Client: The target is a putative reverse transcriptase domain-containing protein from Tanacetum cinerariifolium: MDLAKVEAITKWPRPTSVTEVHSFLALAGYYRRFVEGFSRLALPLTKLMRKGEKFVWNEEQEKSFEELKQRIVSAHVLTLPSGLGGF

The starting nanobody, numbered sequentially along its chain, is: EVQLVESGGGVVQPGGSLRLSCAASGFTSPPDIMYWYRQAAGIERELIASILRDGITVYVDSVKGRFTISRDNSENTMYLQMNSLRAEDTGLYYCAAEKFDFDSDDGLDVDEYWGQGTLVTVSS

Here is the predicted structure of the unmutated complex.
């Protein structure tokens, strides 16, 4: 998947497994320097990656996922016209 | 021990093509992100392409449409196909990788790895 399109980010499917959470967190981590408070915002999702954790998707995971998506879209849009800067 | 080893560099004429490889060894799981950087003489090292473990790619404008990054997780290898090469593409090309650690108390730590580089020279 080419991440050049904002649509690909906004339509990112809700994770249904630890593997899918990992994939989303890799995306979010790629943009981490542009997301203020990234570790705090991501914490509900990173908790699912911990050893022995059951996969449970509650309101806190949903809020984290949606907020991170919005922050990533904002960062992606803001960096497009600036050229070769730190991406 | 983790190692990144680039190969495939060489001398090529303008308009030509090269394929670079980066062999990754020693990882217990695939890196979360892999990168290609280049450094021309007298210039700071610059990021040119990125690829996430699930295949998402990002390119800088100067190489978009000419370069293609890919990775083969079964071979633990990343590639850079470089087409329509120009003199300004001359430089030392580095492979880099980041691996996220999700077990930290702060949510995310990042381990960073670098190769030694492979030289690409575009001249007539």
């Amino acid at each position: 998947m080419d991440l050049a399109k904002v649509e690909a980010i906004t339509k990112w499917p809700r994770p249904t497994s630890v593997t899918e959470v990992h994939s989303f967190l890799a995306l979010a981590g790629y943009y981490r320097r542009f997301v203020e408070g990234f570790s705090r915002l991501a914490l509900p999702l990173t908790k699912l990656m911990r050893k022995g954790e059951k996969f449970v998707w509650n309101e806190e995971q949903e809020k984290s996922f949606e907020e991170l998506k919005q922050r990533i879209v904002s960062a992606h849009v803001l960096t497009l016209p600036s050229g070769l800067g730190g991406f | 021990e983790v190692q990144l080893v680039e190969s495939g560099g060489g001398v090529v004429q303008p308009g030509g093509s090269l394929r670079l490889s980066c062999a990754a060894s020693g990882f217990t799981s695939p890196p979360d992100i892999m990168y290609w950087y280049r450094q021309a003489a007298g210039i700071e090292r610059e990021l040119i392409a990125s690829i996430l473990r699930d295949g998402i790619t990002v390119y800088v404008d100067s190489v978009k449409g000419r370069f293609t990054i890919s990775r083969d997780n079964s071979e633990n290898t990343m590639y850079l196909q470089m087409n329509s090469l120009r003199a300004e593409d001359t430089g030392l090309y580095y492979c880099a990788a980041e691996k996220f650690d999700f077990d930290s108390d702060d949510g995310l730590d990042v381990d960073e790895y670098w190769g030694q580089g492979t030289l690409v020279t575009v001249s007539s």

Consultant: Every structure and effect here comes from comparing computer predictions, with nothing measured.

Client: The first round changes binder Glu98 to Gln, Phe100 to Ser and Asp103 to Glu. Glu98 forms a salt bridge with target Arg32, Phe100 rests on target Ala26 and Gly29, and Asp103 grazes target Met49, Arg50 and Lys51. What happens?

Consultant: It is a large predicted loss, with no reliable binding pose. Losing the charge pair or the ring could explain it, but the effects are not separated. The start remains the parent sequence, which only a better variant replaces.

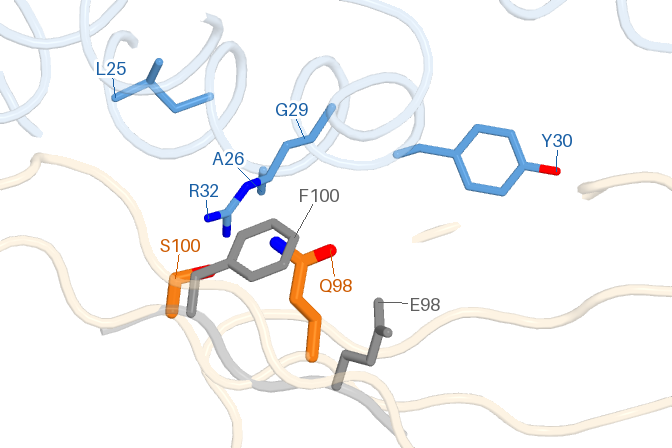
Phe100 to Ser and Glu98 to Gln, with old side chains gray, new ones orange, and target residues including Ala26, Gly29 and Arg32 blue. These views use one predicted model apiece and draw its polar contacts as dashes; some don't hold up in repeat predictions, and the text doesn't count them.

Client: What about Asp54 to Gly, Asp105 to Pro and Asp111 to Tyr? Asp54 in CDR2 brushes target Trp12 and Ser23, while the two CDR3 aspartates have no lasting contact.

Consultant: This is predicted to improve binding and becomes the parent sequence. Gly54 only brushes Ser23, and Pro105 and Tyr111 gain no steady partner. The pose shifts, and binder Phe102 loses contact with target His22. The contacts do not explain the gain; less negative charge or altered loop shape might.

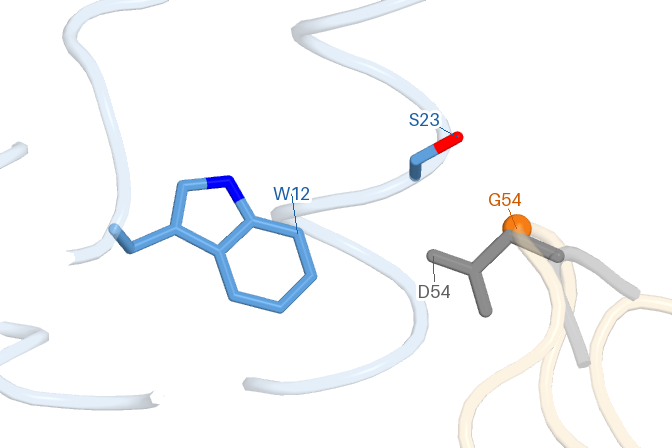
Asp54 to Gly near target Trp12 and Ser23.

Client: Leu52 in CDR2 lies against target Leu27 and Tyr30. How does Leu52 to Tyr fare?

Consultant: It is predicted to bind far worse, and its placement is uncertain. The larger ring probably crowds the target helix.

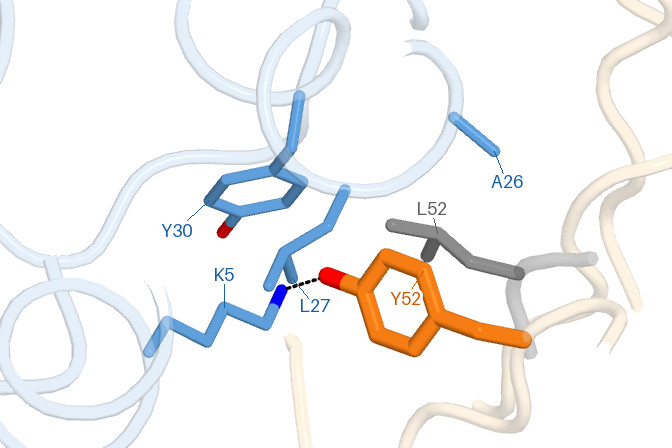
Leu52 to Tyr beside target Ala26, Leu27 and Tyr30.

Client: And Leu52 to Gly, facing the same residues?

Consultant: That is expected to reduce affinity sharply, with no dependable pose. Glycine presumably leaves the hydrophobic patch uncovered, so both results suggest a need for leucine's size and shape.

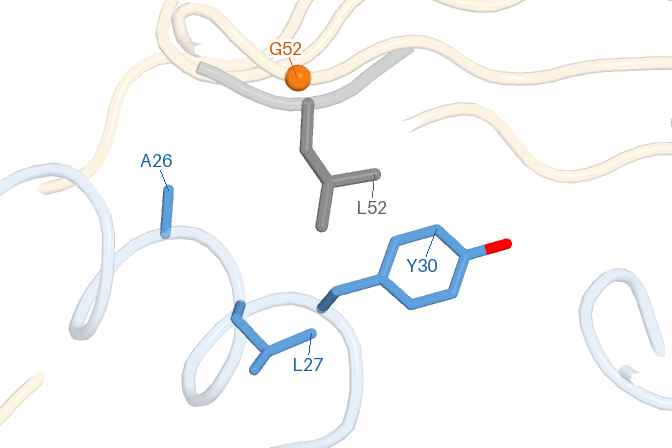
Leu52 to Gly, overlaid on the parent pose, with target Leu27 and Tyr30.

Client: Next come Asp32 to Ile, Phe102 to Lys and Asp106 to Thr. Asp32 in CDR1 hydrogen-bonds to target His22. In CDR3, Phe102 sits against target Leu25, Thr46 and Met49, and Asp106 skims target Ser39.

Consultant: Together they are predicted to weaken binding greatly, and no clear pose emerges. A charge on a largely nonpolar patch and a lost hydrogen bond are both plausible causes.

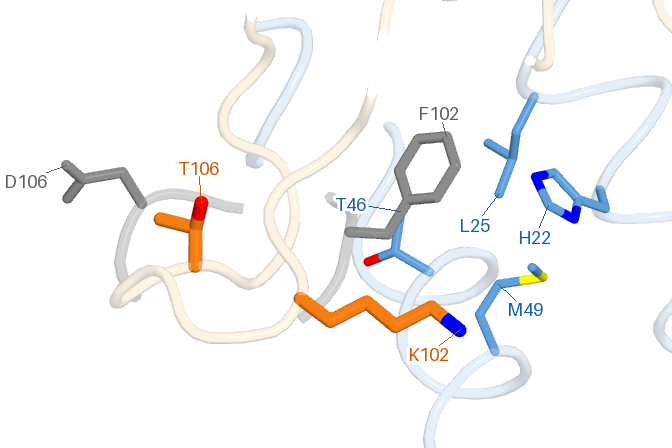
Phe102 to Lys and Asp106 to Thr, overlaid on the parent pose, with target Leu25, Thr46 and Met49.

Client: Ile56 in CDR2 leans on target Trp12. What does Ile56 to Arg do?

Consultant: It is predicted to impair binding. Arg56 still reaches Trp12, but the pose moves. A long, charged side chain probably suits this hydrophobic loop residue less well than compact isoleucine.

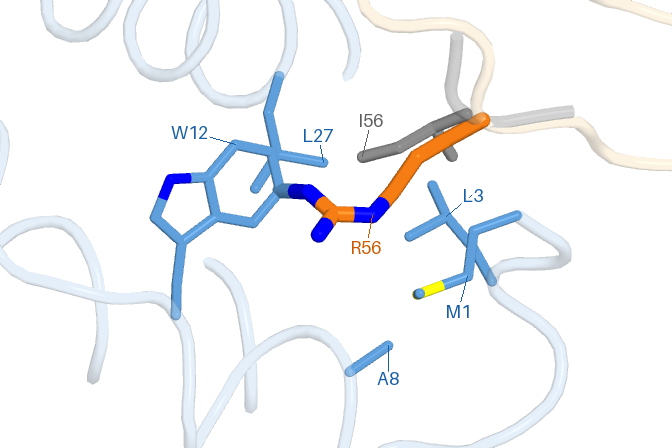
Ile56 to Arg near target Met1, Leu3 and Trp12.

Client: What about Glu98 to Asp, at the CDR3 salt bridge to target Arg32?

Consultant: The predicted loss is large, and the binder has no trustworthy placement. Aspartate keeps the charge but is one carbon shorter, so reach seems to matter.

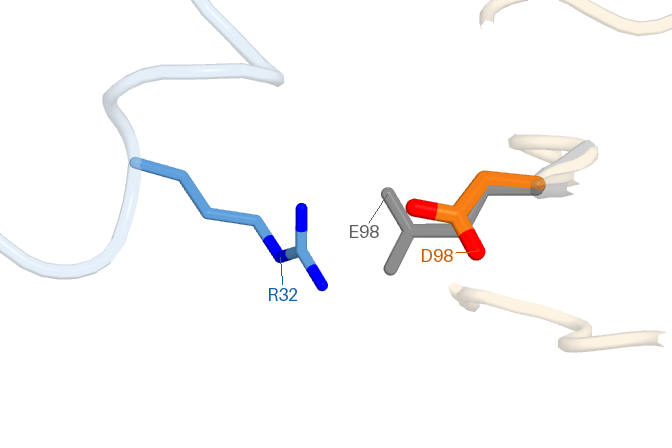
Glu98 to Asp, overlaid on the parent pose, with target Arg32.

Client: And Phe102 to Val, where the ring meets target Leu25, Thr46 and Met49?

Consultant: This is predicted to bind much worse, without a settled pose. Valine is hydrophobic but probably too small to span those helical residues.

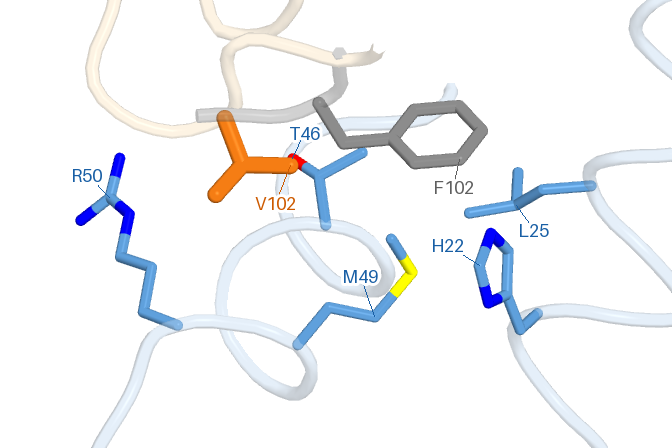
Phe102 to Val among target Leu25, Thr46 and Met49.

Client: This round combines Asp32 to Tyr, Glu98 to Trp and Leu108 to His. Asp32 bonds to target His22, Glu98 pairs with target Arg32, and Leu108 in CDR3 contacts target Phe38.

Consultant: The trio is expected to reduce affinity greatly, and its contacts cannot be placed. Two acidic groups give way to bulky rings and a hydrophobic contact turns polar, any of which could contribute.

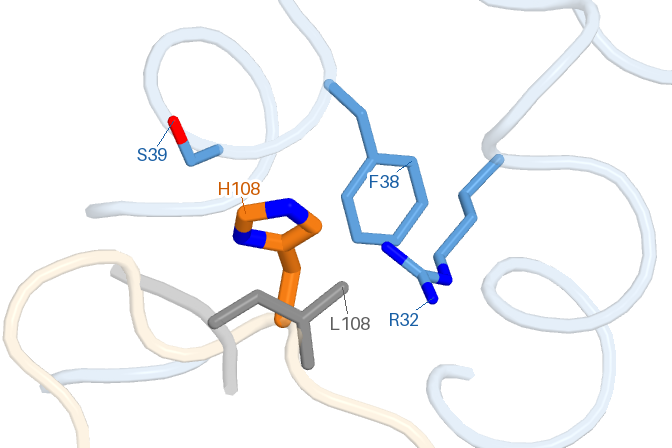
Leu108 to His near target Arg32, Phe38 and Ser39.

Client: What of Asp32 to Phe, Phe100 to Ile and Asp106 to His? Asp32 has its bond to target His22, Phe100 covers target Ala26 and Gly29, and Asp106 just reaches target Ser39.

Consultant: A large predicted loss follows, with the pose unresolved. Phenylalanine cannot make that hydrogen bond, and branched isoleucine may fit the helix poorly, though neither is isolated here.

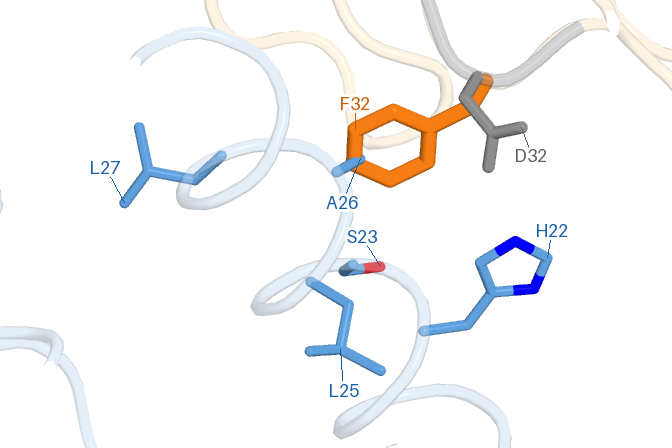
Asp32 to Phe, overlaid on the parent pose, with target His22, Ser23 and Ala26.

Client: Then come Ile33 to Tyr, Phe100 to Val and Val110 to Trp. Ile33 in CDR1 touches target Tyr30, Phe100 lies over target Ala26 and Gly29, and Val110 in CDR3 flanks target Arg32.

Consultant: They are predicted to impair binding severely, leaving no credible pose. Two enlarged side chains and one shrunken one may spoil the fit along the same helix.

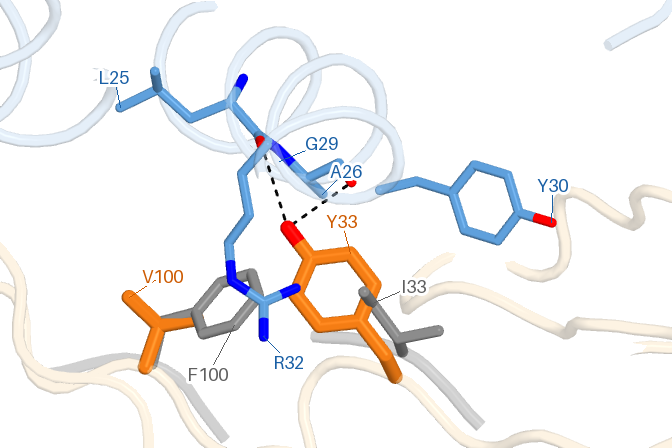
Ile33 to Tyr and Phe100 to Val beside target Ala26, Gly29 and Tyr30.

Client: How about Asp32 to His, Leu52 to Tyr and Thr57 to Glu? Asp32 bonds to target His22, Leu52 meets target Leu27 and Tyr30, and Thr57 in CDR2 has a backbone hydrogen bond to target Lys5.

Consultant: Binding is predicted to be far worse, with no reliable arrangement. Tyr52 alone gives a large predicted loss, so this says little about the other mutations.

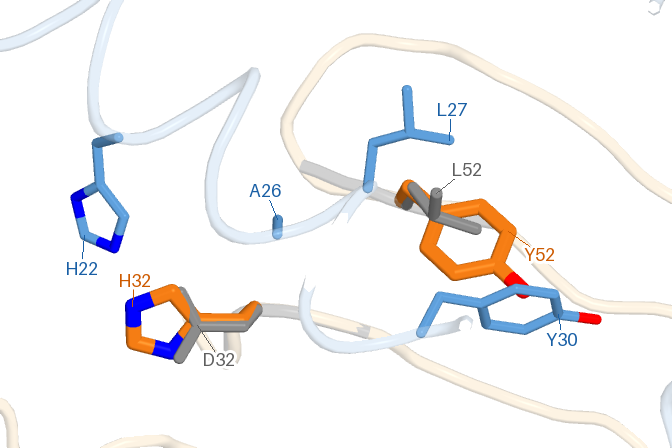
Leu52 to Tyr and Asp32 to His, overlaid on the parent pose, with target His22, Leu27 and Tyr30.

Client: Next are Arg53 to Ile, Val58 to Arg and Ser104 to Glu. In CDR2, Arg53 hydrogen-bonds to and rests against target His22, and Val58 touches target Tyr30. Ser104 in CDR3 has no steady partner.

Consultant: The set is predicted to weaken binding. Ile53 stays against His22 without the bond, Arg58 contacts target Tyr30 and Pro81, and Glu104 remains unengaged. These contacts do not single out a cause.

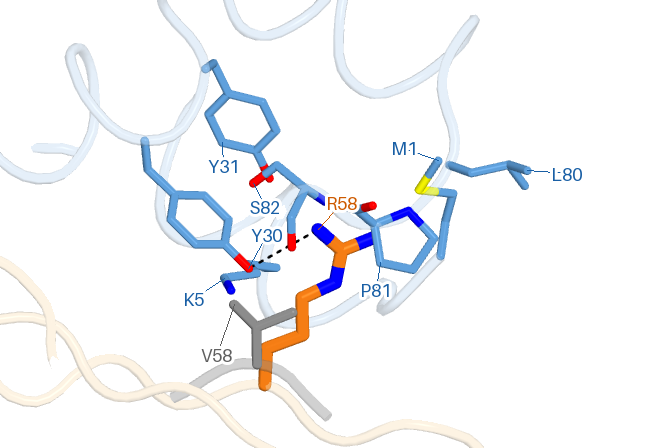
Val58 to Arg near target Tyr30 and Pro81.

Client: What does Asp106 to Ser do, given that glancing contact with target Ser39?

Consultant: Predicted binding is essentially unchanged, so the parent sequence stays. Ser106 touches Ser39 just as lightly, suggesting that the charge matters little.

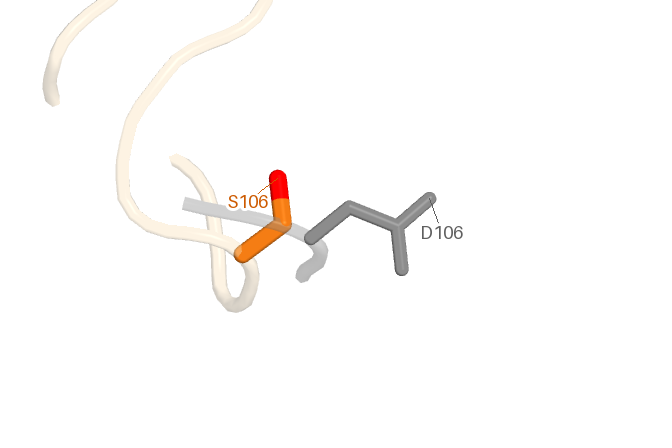
Asp106 to Ser, with no target residue close enough to draw.

Client: And Arg53 to Ile alone, where arginine bonds to and lies against target His22?

Consultant: It is predicted to strengthen binding and joins the parent sequence. Ile53 loses the hydrogen bond but keeps the packing. Binder Leu52 now also reaches target Ala26, and binder Ile56 reaches target Met1 and Leu3, so a compact side chain may let CDR2 seat more closely. The earlier trio's loss therefore probably involves Arg58, Glu104 or both.

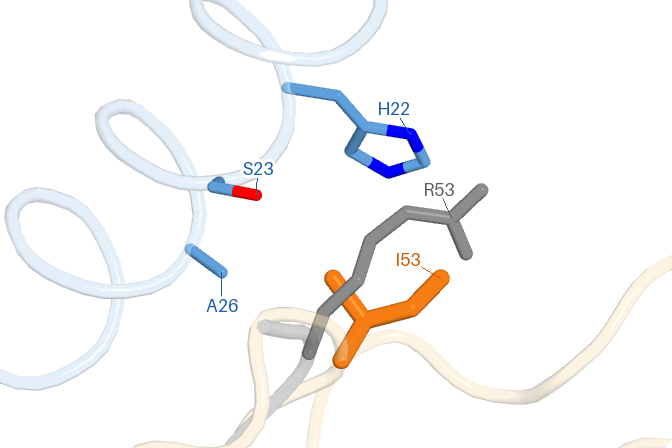
Arg53 to Ile beside target His22, Ser23 and Ala26.

Client: What about Ile33 to Phe, Ile53 to Arg and Ile56 to Glu? Ile33 contacts target Tyr30, Ile53 target His22, and Ile56 target Met1, Leu3 and Trp12.

Consultant: That is a large predicted loss, with no convincing pose. It reverses the previous gain and puts a charge against a hydrophobic cluster, while Phe33 may add crowding.

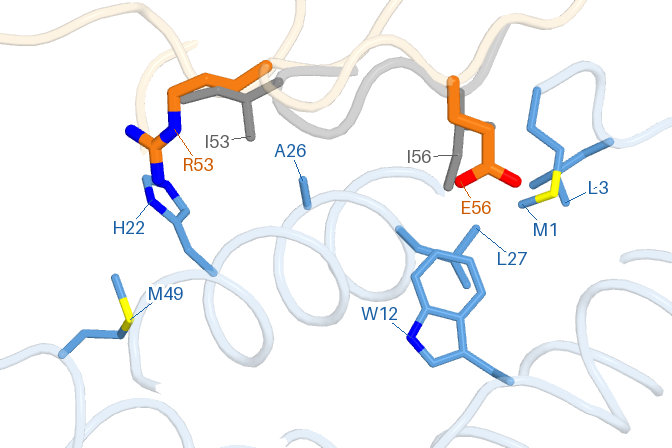
Ile56 to Glu and Ile53 to Arg, overlaid on the parent pose, with target Met1, Leu3, Trp12 and His22.

Client: Phe100 in CDR3 now rests on target Gly29. How does Phe100 to Val fare alone?

Consultant: It is expected to reduce affinity steeply, and the pose is uncertain. Glycine leaves a flat spot on the helix, which a broad ring probably covers better than valine.

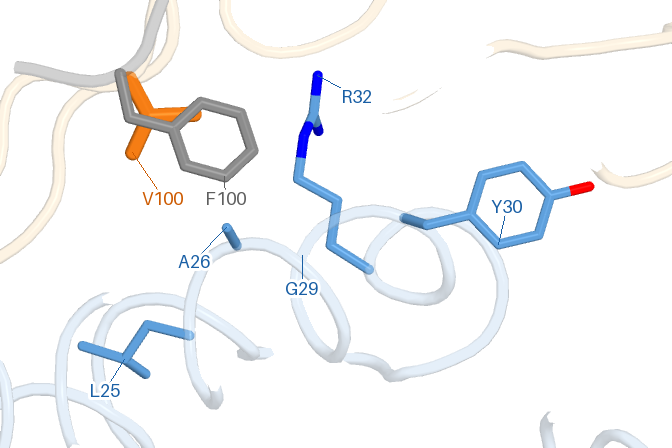
Phe100 to Val near target Ala26 and Gly29.

Client: And Ile53 to Asn, Phe100 to Leu and Leu108 to Asn? The current residues touch target His22, Gly29 and Phe38, respectively.

Consultant: The variant is predicted to bind far worse and cannot be placed reliably. Removing the ring and making two hydrophobic contacts polar could each be responsible.

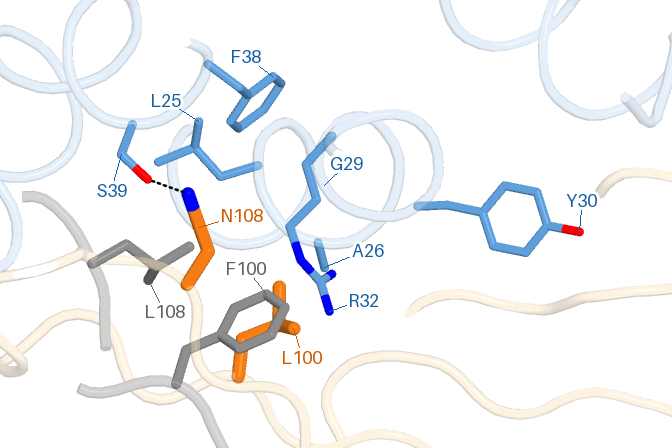
Leu108 to Asn and Phe100 to Leu near target Gly29 and Phe38.

Client: Which design ranks best overall?

Consultant: The one carrying Arg53 to Ile, Asp54 to Gly, Asp105 to Pro and Asp111 to Tyr: EVQLVESGGGVVQPGGSLRLSCAASGFTSPPDIMYWYRQAAGIERELIASILIGGITVYVDSVKGRFTISRDNSENTMYLQMNSLRAEDTGLYYCAAEKFDFDSPDGLDVYEYWGQGTLVTVSS

It is predicted to bind far better than the start, with moderate confidence in its modelled interface.

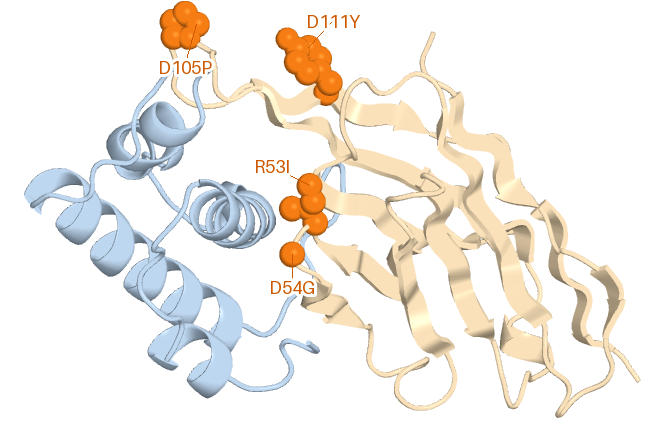
The whole complex, with the target pale blue, the binder pale orange and side chains that differ from the start as orange spheres.

Client: So what does this target want from a binder?

Consultant: The predictions favor closely fitted hydrophobic side chains plus a salt bridge. In CDR3, that means Phe100 over target Gly29, Phe102 against target Leu25, Thr46 and Met49, and Glu98 reaching target Arg32. In CDR2, they favor medium aliphatic residues: Leu52 on target Ala26, Leu27 and Tyr30, Ile53 on target His22, and Ile56 on target Met1, Leu3 and Trp12.

Binder Asp32, Ile33, Val58, Leu108 and Val110 also make contacts and seem worth keeping, though they change only in combinations. Likewise, Gly54, Pro105 and Tyr111 are favored only as a group, while position 106 tolerates serine. The predictions argue against shrinking the two phenylalanines, shortening Glu98, making Leu52 much larger or smaller, or placing a charge at position 56.